Client: My target is a response regulator from Spirosoma, possibly just one domain: MAPVVPQQWIAFLDADEEDFIFWQFGFKKWGNATELHWFLSAETFLANVTEIKSKPKAMILDGIVPYGSEKAWLTTFLEHVCCQDIPIYLLSAQYNSKDKKDYLDLGAAEYLIKPNTAEELQHTVRQVMTCLNSWHKGI

My starting minibinder is: MDKEEKTRRRRRYLRRKKLRFLASIISTVSEENGLSESKVFFFYNLLAFIFFSSDGDRRTEYLYEILKLLLDLEDD

This is the structural model for those sequences.
Amino acid sequence: MAPVVPQQWIAFLDADEEDFIFWQFGFKKWGNATELHWFLSAETFLANVTEIKSKPKAMILDGIVPYGSEKAWLTTFLEHVCCQDIPIYLLSAQYNSKDKKDYLDLGAAEYLIKPNTAEELQHTVRQVMTCLNSWHKGI
Amino acid sequence: MDKEEKTRRRRRYLRRKKLRFLASIISTVSEENGLSESKVFFFYNLLAFIFFSSDGDRRTEYLYEILKLLLDLEDD
Repeated sequence: MAPVVPQQWIAFLDADEEDFIFWQFGFKKWGNATELHWFLSAETFLANVTEIKSKPKAMILDGIVPYGSEKAWLTTFLEHVCCQDIPIYLLSAQYNSKDKKDYLDLGAAEYLIKPNTAEELQHTVRQVMTCLNSWHKGI
Repeated sequence: MDKEEKTRRRRRYLRRKKLRFLASIISTVSEENGLSESKVFFFYNLLAFIFFSSDGDRRTEYLYEILKLLLDLEDD
């Protein structure tokens, strides 16, 4: 284990601030108090990435607008210097096996179902943290 | 149904879904901390307050406050 960056954080991209608030709670309570930084959109994240002094250690893509742009943004982020070596998670409101296959084939770290209860939030937060730890070990 | 009314109904559905989500969190944290029935009712009254608030900024503020209070229970 070799911590190189003094602060670790997760980028959370979502057009809906209330979704961010629930996830922030989840990571504070069940995710080792991991810091989430909210970005209203993919464009907002990219506009601010040069002001951020360290890369996020993971990225969660939820509520990306316009509709249908999630795969294009995933591809863009997987090739971007800020994000190319970190796990990128896709949240979906409903399970869709074709979307899961497409996202994983493109390189997403995981396809996750948006939680609607405390139990589901806890489970999903722990799933993100487990995958994150494995991701950095699998170099 | 016109476009504006369809959008309004979708927003109500999503709001109720988030209220149920928040209620689930209140229930879980209350059980973990052994809260009295009166403290549990306090949190559910705050939840009802959010339900009656139609102002998005005000609703967001209450959501932050409830979740902060729930986290503070664990700082004992």

Where do they meet?

Consultant: The binder's first and third helices cover a helical target patch centred on Ile21, Phe22 and Phe25. Around it lie the target's acidic stretch from Asp16 to Asp19, its Lys28 and Lys29, and a loop running from Pro115 to Ala118. Every structure and binding change here is computed, not measured.

Client: Binder Ile25, Val29, Leu63 and Leu67 together cover that centre and reach target Lys29. Would swapping in p.Ile25Ala, p.Val29Leu, p.Leu63Pro and p.Leu67Glu upgrade predicted binding?

Consultant: No, a large predicted downgrade, with no reliable pose. Lost hydrophobic surface, a helix-breaking proline and a buried charge could each contribute.

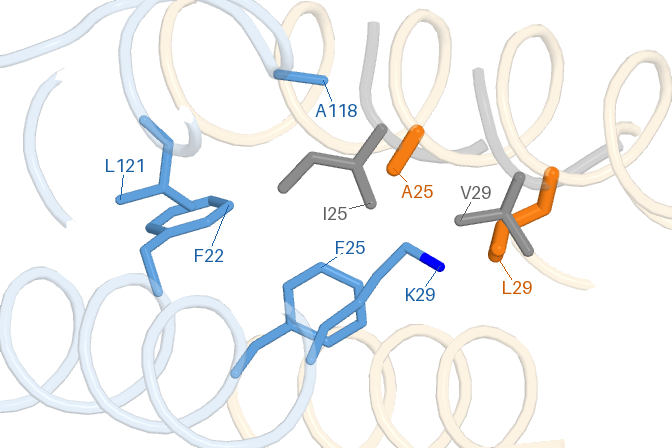
Binder p.Ile25Ala and p.Val29Leu, overlaid on the earlier pose near target Phe22, Phe25 and Lys29, with old side chains gray, new ones orange and target residues blue. Each close-up shows one of several predicted models, with close polar atoms joined by dashes; the description keeps to bonds found in a majority of the models.

Client: Binder Leu70 only grazes target Phe25. How would you describe the predicted impact of p.Leu70Tyr?

Consultant: Strongly negative, most likely. No convincing complex emerges, which so slight a contact doesn't explain.

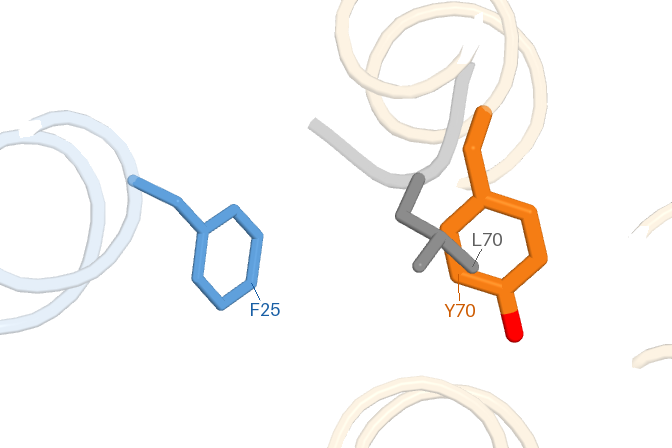
Binder p.Leu70Tyr beside target Phe25.

Client: Binder Tyr64 hydrogen-bonds to target Glu17 and rests on Ile21. Is the p.Tyr64Val variant predicted to bind weaker or stronger?

Consultant: Probably neither; the prediction is roughly equal. Valine keeps only the target Ile21 contact, so the hydrogen bond seems dispensable. The starting sequence remains the working design.

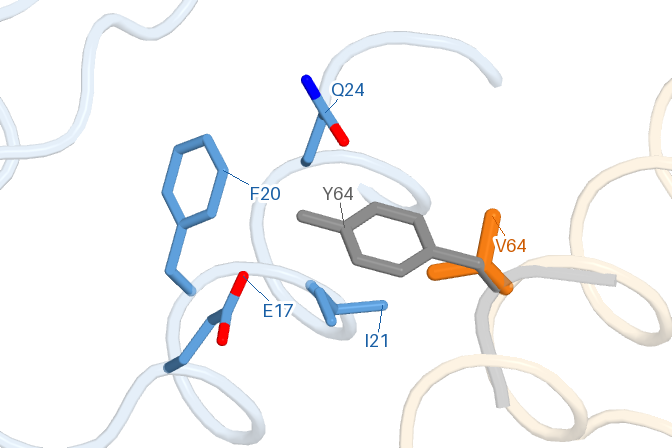
Binder p.Tyr64Val near target Glu17 and Ile21.

Client: Binder Lys17 leans on target Asn116. Would you expect p.Lys17Arg to loosen the hold?

Consultant: No, it is predicted to tighten it. Arginine keeps that contact, forms a salt bridge with target Asp19, and hydrogen-bonds to Asn116 and the Pro115 backbone. Its broad guanidinium group probably serves several partners at once. This becomes the working design.

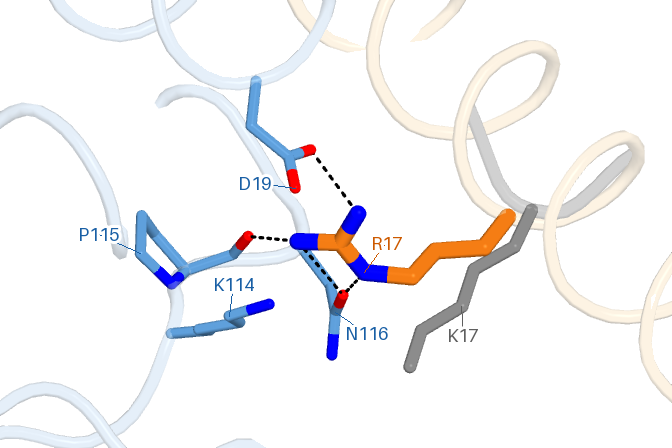
Binder p.Lys17Arg with target Asp19, Pro115 and Asn116.

Client: Besides that Arg17 network, binder Phe21 nestles among target Phe22, Leu121 and the loop, Leu22 meets target Phe22, and Leu70 skims Phe25. Keep or toss p.Arg17Glu, p.Phe21Ile, p.Leu22Asn and p.Leu70Phe?

Consultant: Toss; predicted binding worsens sharply, with no dependable pose. Glutamate may repel target Asp19, while isoleucine and asparagine offer less hydrophobic cover.

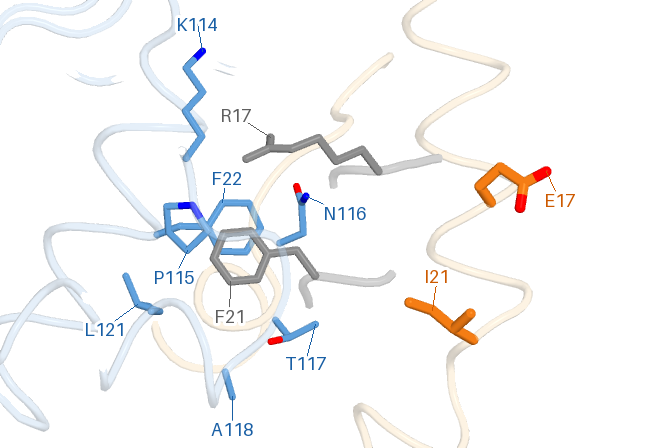
Binder p.Phe21Ile and p.Arg17Glu, overlaid on the earlier pose near target Phe22, Asn116 and Leu121.

Client: Binder Lys18 forms salt bridges with target Asp16 and Glu18 and touches Phe22. Is p.Lys18Tyr an upgrade?

Consultant: No, a predicted downgrade. Tyrosine touches all three and hydrogen-bonds to target Asp16 and Asp19, but the salt bridges vanish, as does binder Arg59's with target Glu18. This acidic stretch apparently prefers positive charge.

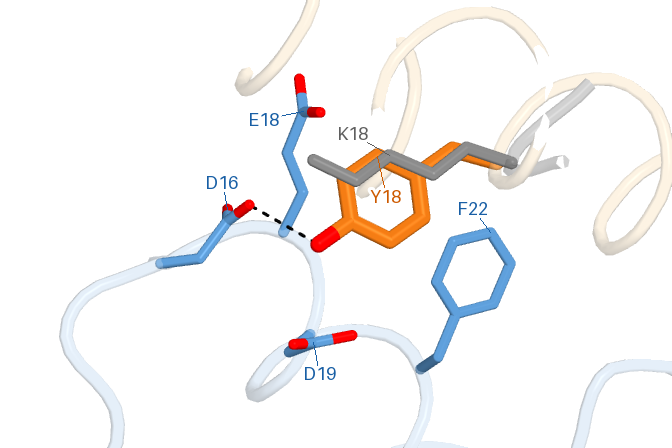
Binder p.Lys18Tyr among target Asp16, Glu18, Asp19 and Phe22.

Client: Binder Leu71 lies against target Phe25, Lys28 and Lys29. What impact is p.Leu71Tyr expected to have?

Consultant: Negative, most likely. Tyrosine retains target Phe25 and Lys28 but loses Lys29, perhaps because its rigid ring fits these surroundings less well.

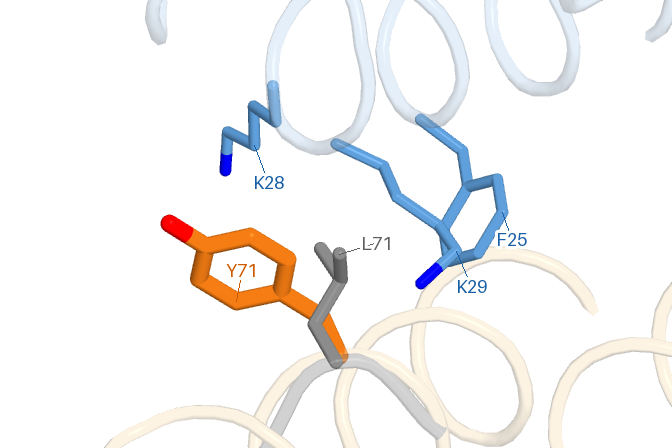
Binder p.Leu71Tyr beside target Phe25, Lys28 and Lys29.

Client: Binder Arg59 and Glu74 form salt bridges with target Glu18 and Lys29 respectively; Tyr64 now touches only target Ile21, and Leu71 spans Phe25, Lys28 and Lys29. Is predicted binding weaker or stronger with p.Arg59Tyr, p.Tyr64Phe, p.Leu71Lys and p.Glu74Gln?

Consultant: Much weaker, the prediction says. Both bridges go, leaving binder Tyr59 against target Glu18 and binder Gln74 hydrogen-bonded to target Lys29. Binder Phe64 keeps its contact, but Lys71 meets only the like-charged target Lys28. Poorer charge matching is a plausible cause.

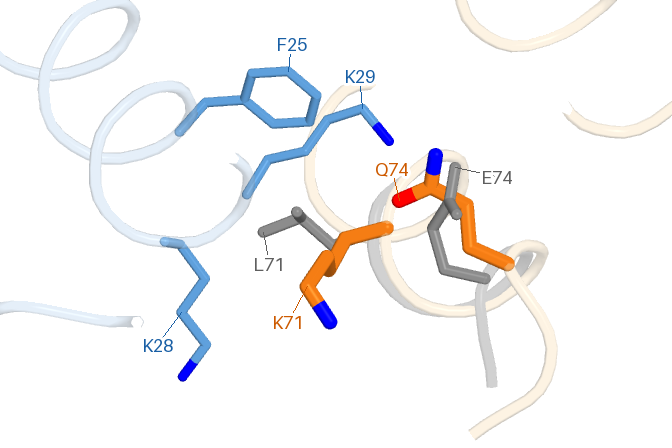
Binder p.Leu71Lys and p.Glu74Gln near target Phe25, Lys28 and Lys29.

Client: Binder Lys18 and Thr60 engage the target's acidic stretch, Phe21 its loop, and Leu67 its hydrophobic centre. Would you expect p.Lys18Leu, p.Phe21Lys, p.Thr60Ile and p.Leu67Asp to loosen the hold?

Consultant: Yes, greatly, in the prediction, and the pose becomes uncertain. Charges land on hydrophobic surface and hydrophobic groups face acids, probably a mismatch both ways.

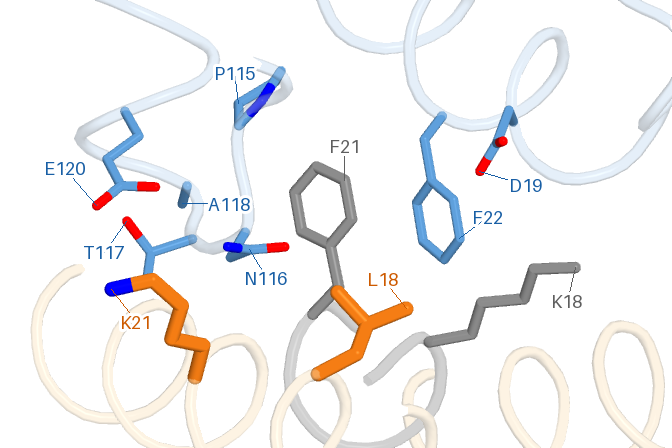
Binder p.Phe21Lys and p.Lys18Leu, overlaid on the earlier pose near target Asp19, Phe22 and Pro115.

Client: Binder Lys18, Leu22 and Leu63 all touch target Phe22, while Leu71 touches Phe25. Keep or toss p.Lys18Val, p.Leu22Met, p.Leu63Asn and p.Leu71Asp?

Consultant: Toss; computed binding falls steeply, without a trustworthy pose. Losing salt bridges and making two leucines polar could both hurt.

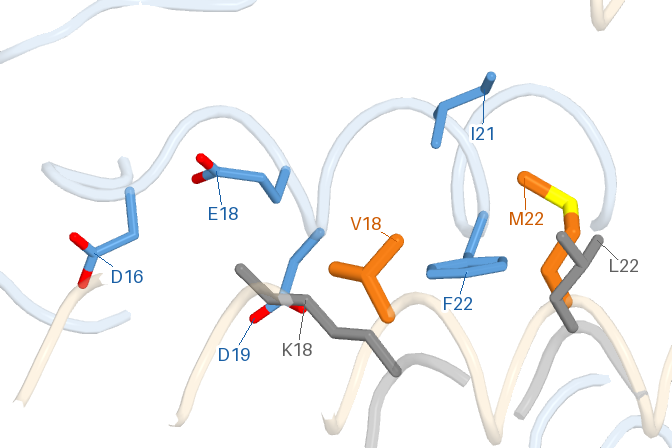
Binder p.Lys18Val and p.Leu22Met near target Asp16, Glu18 and Phe22.

Client: Binder Arg17 and Phe21 hold the target loop, Leu22 meets target Phe22, and Tyr64 meets Ile21. Suppose someone swaps in p.Arg17Glu, p.Phe21Pro, p.Leu22Tyr and p.Tyr64Ile. An upgrade?

Consultant: No, a major predicted downgrade, leaving placement unresolved. Proline may distort the first helix, on top of the charge reversal.

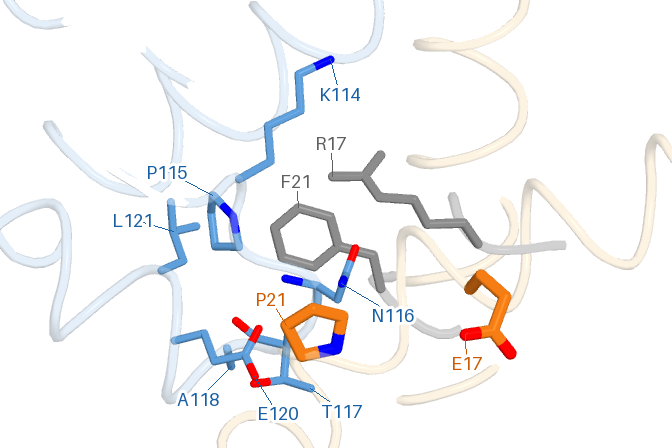
Binder p.Phe21Pro and p.Arg17Glu, overlaid on the earlier pose near target Pro115, Asn116 and Leu121.

Client: Binder Arg20 has no lasting target contact. How would you describe the modelled impact of p.Arg20Lys?

Consultant: Negligible, most likely. Lysine finds no steady partner either and preserves the charge. The working design keeps Arg20.

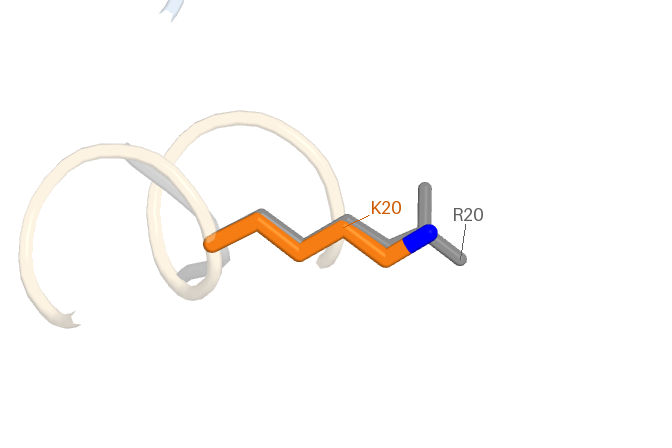
Binder p.Arg20Lys, with no target residue close enough to draw.

Client: Binder Leu67 sits against target Ile21, Phe22 and Phe25. Is the p.Leu67Trp variant predicted to bind weaker or stronger?

Consultant: Far weaker, by the prediction. Tryptophan keeps all three and hydrogen-bonds to the target Ile21 backbone. However, binder Thr60 loses its hydrogen bond to target Glu18, and binder Leu63 leaves target Phe22. The double ring may be bulky enough to displace its neighbours.

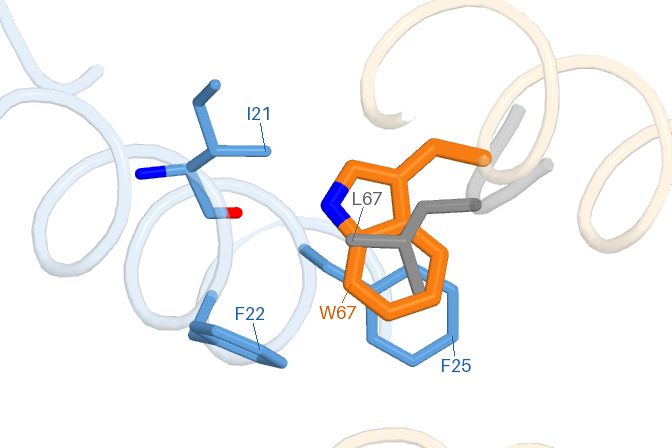
Binder p.Leu67Trp against target Ile21, Phe22 and Phe25.

Client: Binder Arg17 and Lys18 pair with target acids, Leu22 touches target Phe22, and Ser24 touches Thr117 and hydrogen-bonds to the Ala118 backbone. Would you expect p.Arg17Asp, p.Lys18Met, p.Leu22Trp and p.Ser24Phe to loosen the hold?

Consultant: Yes, predicted binding loosens drastically, with no credible pose. Both positive charges disappear, and two large rings may crowd the interface.

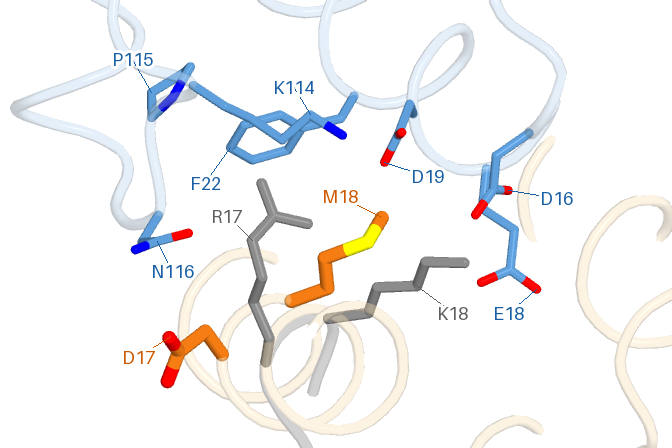
Binder p.Lys18Met and p.Arg17Asp near target Asp16, Glu18 and Asp19.

Client: Binder Arg17 and Ser24 hydrogen-bond along the target loop, while Leu63 and Tyr64 cover target Ile21. Keep or toss p.Arg17Asn, p.Ser24Gln, p.Leu63Glu and p.Tyr64Asp?

Consultant: Toss; modelled binding is much worse and the arrangement unclear. Asparagine cannot form arginine's salt bridge, and the new acids may repel target Glu17 and Glu18.

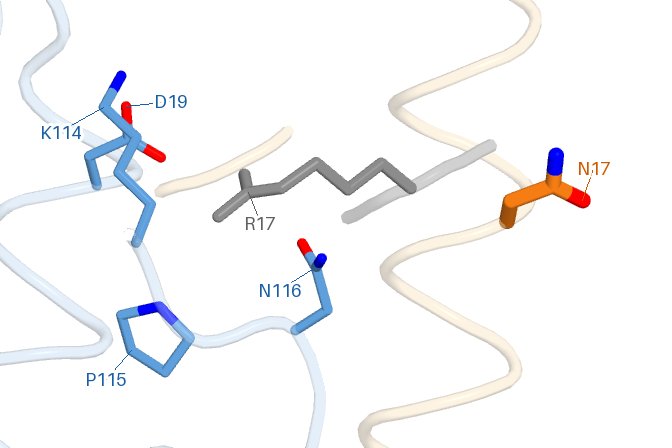
Binder p.Arg17Asn, overlaid on the earlier pose near target Asp19, Pro115 and Asn116.

Client: Binder Thr60 touches target Glu17 and hydrogen-bonds to Glu18. Binder Tyr64, Leu67 and Leu71 run across the target from Ile21 to Lys29. Would p.Thr60Ala, p.Tyr64Gln, p.Leu67Phe and p.Leu71Tyr be an upgrade?

Consultant: Yes, a predicted upgrade, and we carry all four forward. Binder Ala60 keeps only target Glu17, Gln64 keeps Ile21, Phe67 covers Ile21, Phe22 and Phe25, and Tyr71 touches just Lys28. Binder Leu70 settles onto target Phe25 and binder Arg59 against target Glu18, although binder Leu63 leaves target Ile21. The helix may be reseating around the phenylalanine, but no single substitution can take credit. Since p.Leu71Tyr alone is predicted to hurt, context evidently matters.

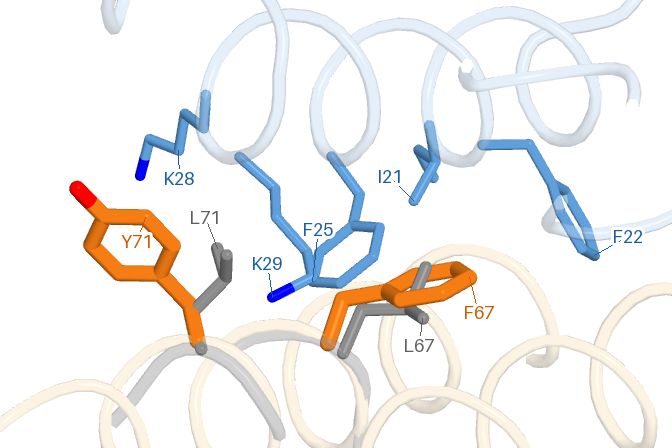
Binder p.Leu67Phe and p.Leu71Tyr near target Ile21, Phe22, Phe25 and Lys28.

Client: Which design is best overall?

Consultant: That one, combining those four substitutions with p.Lys17Arg. Its modelled interface is confident, and its predicted binding far exceeds the start's: MDKEEKTRRRRRYLRRRKLRFLASIISTVSEENGLSESKVFFFYNLLAFIFFSSDGDRRAEYLQEIFKLLYDLEDD

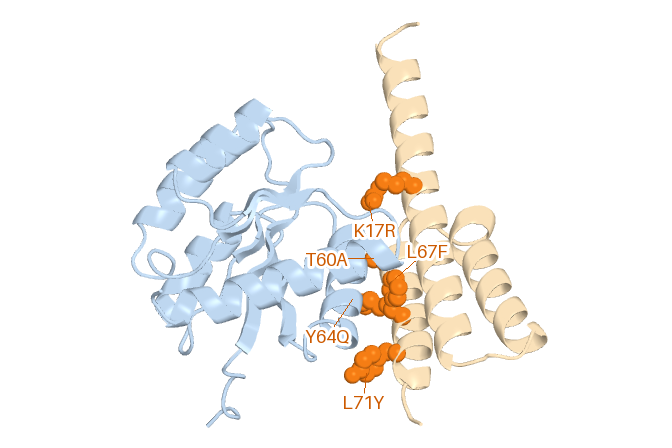
The final complex, with target pale blue, binder pale orange and substituted side chains as orange spheres.

Client: So what does this target want?

Consultant: The predictions favor a hydrophobic centre with matched charges around it. On the binder, Phe21, Leu22, Ile25, Leu63, Phe67 and Leu70 cover the target's nonpolar surface. Binder Arg17, Lys18 and Arg59 face the acidic stretch, with Arg17 and Ser24 also hydrogen-bonding along the loop, while binder Glu32 and Glu74 pair with target Lys29. Binder position 64 tolerates variety, and 20 accepts lysine.

They disfavor binder tryptophan at 67 and tyrosine at 18 or 70, or at 71 without accompanying changes. Helix prolines, charges in the centre and acids at binder position 17 also look unwise, though that evidence comes only from combined substitutions.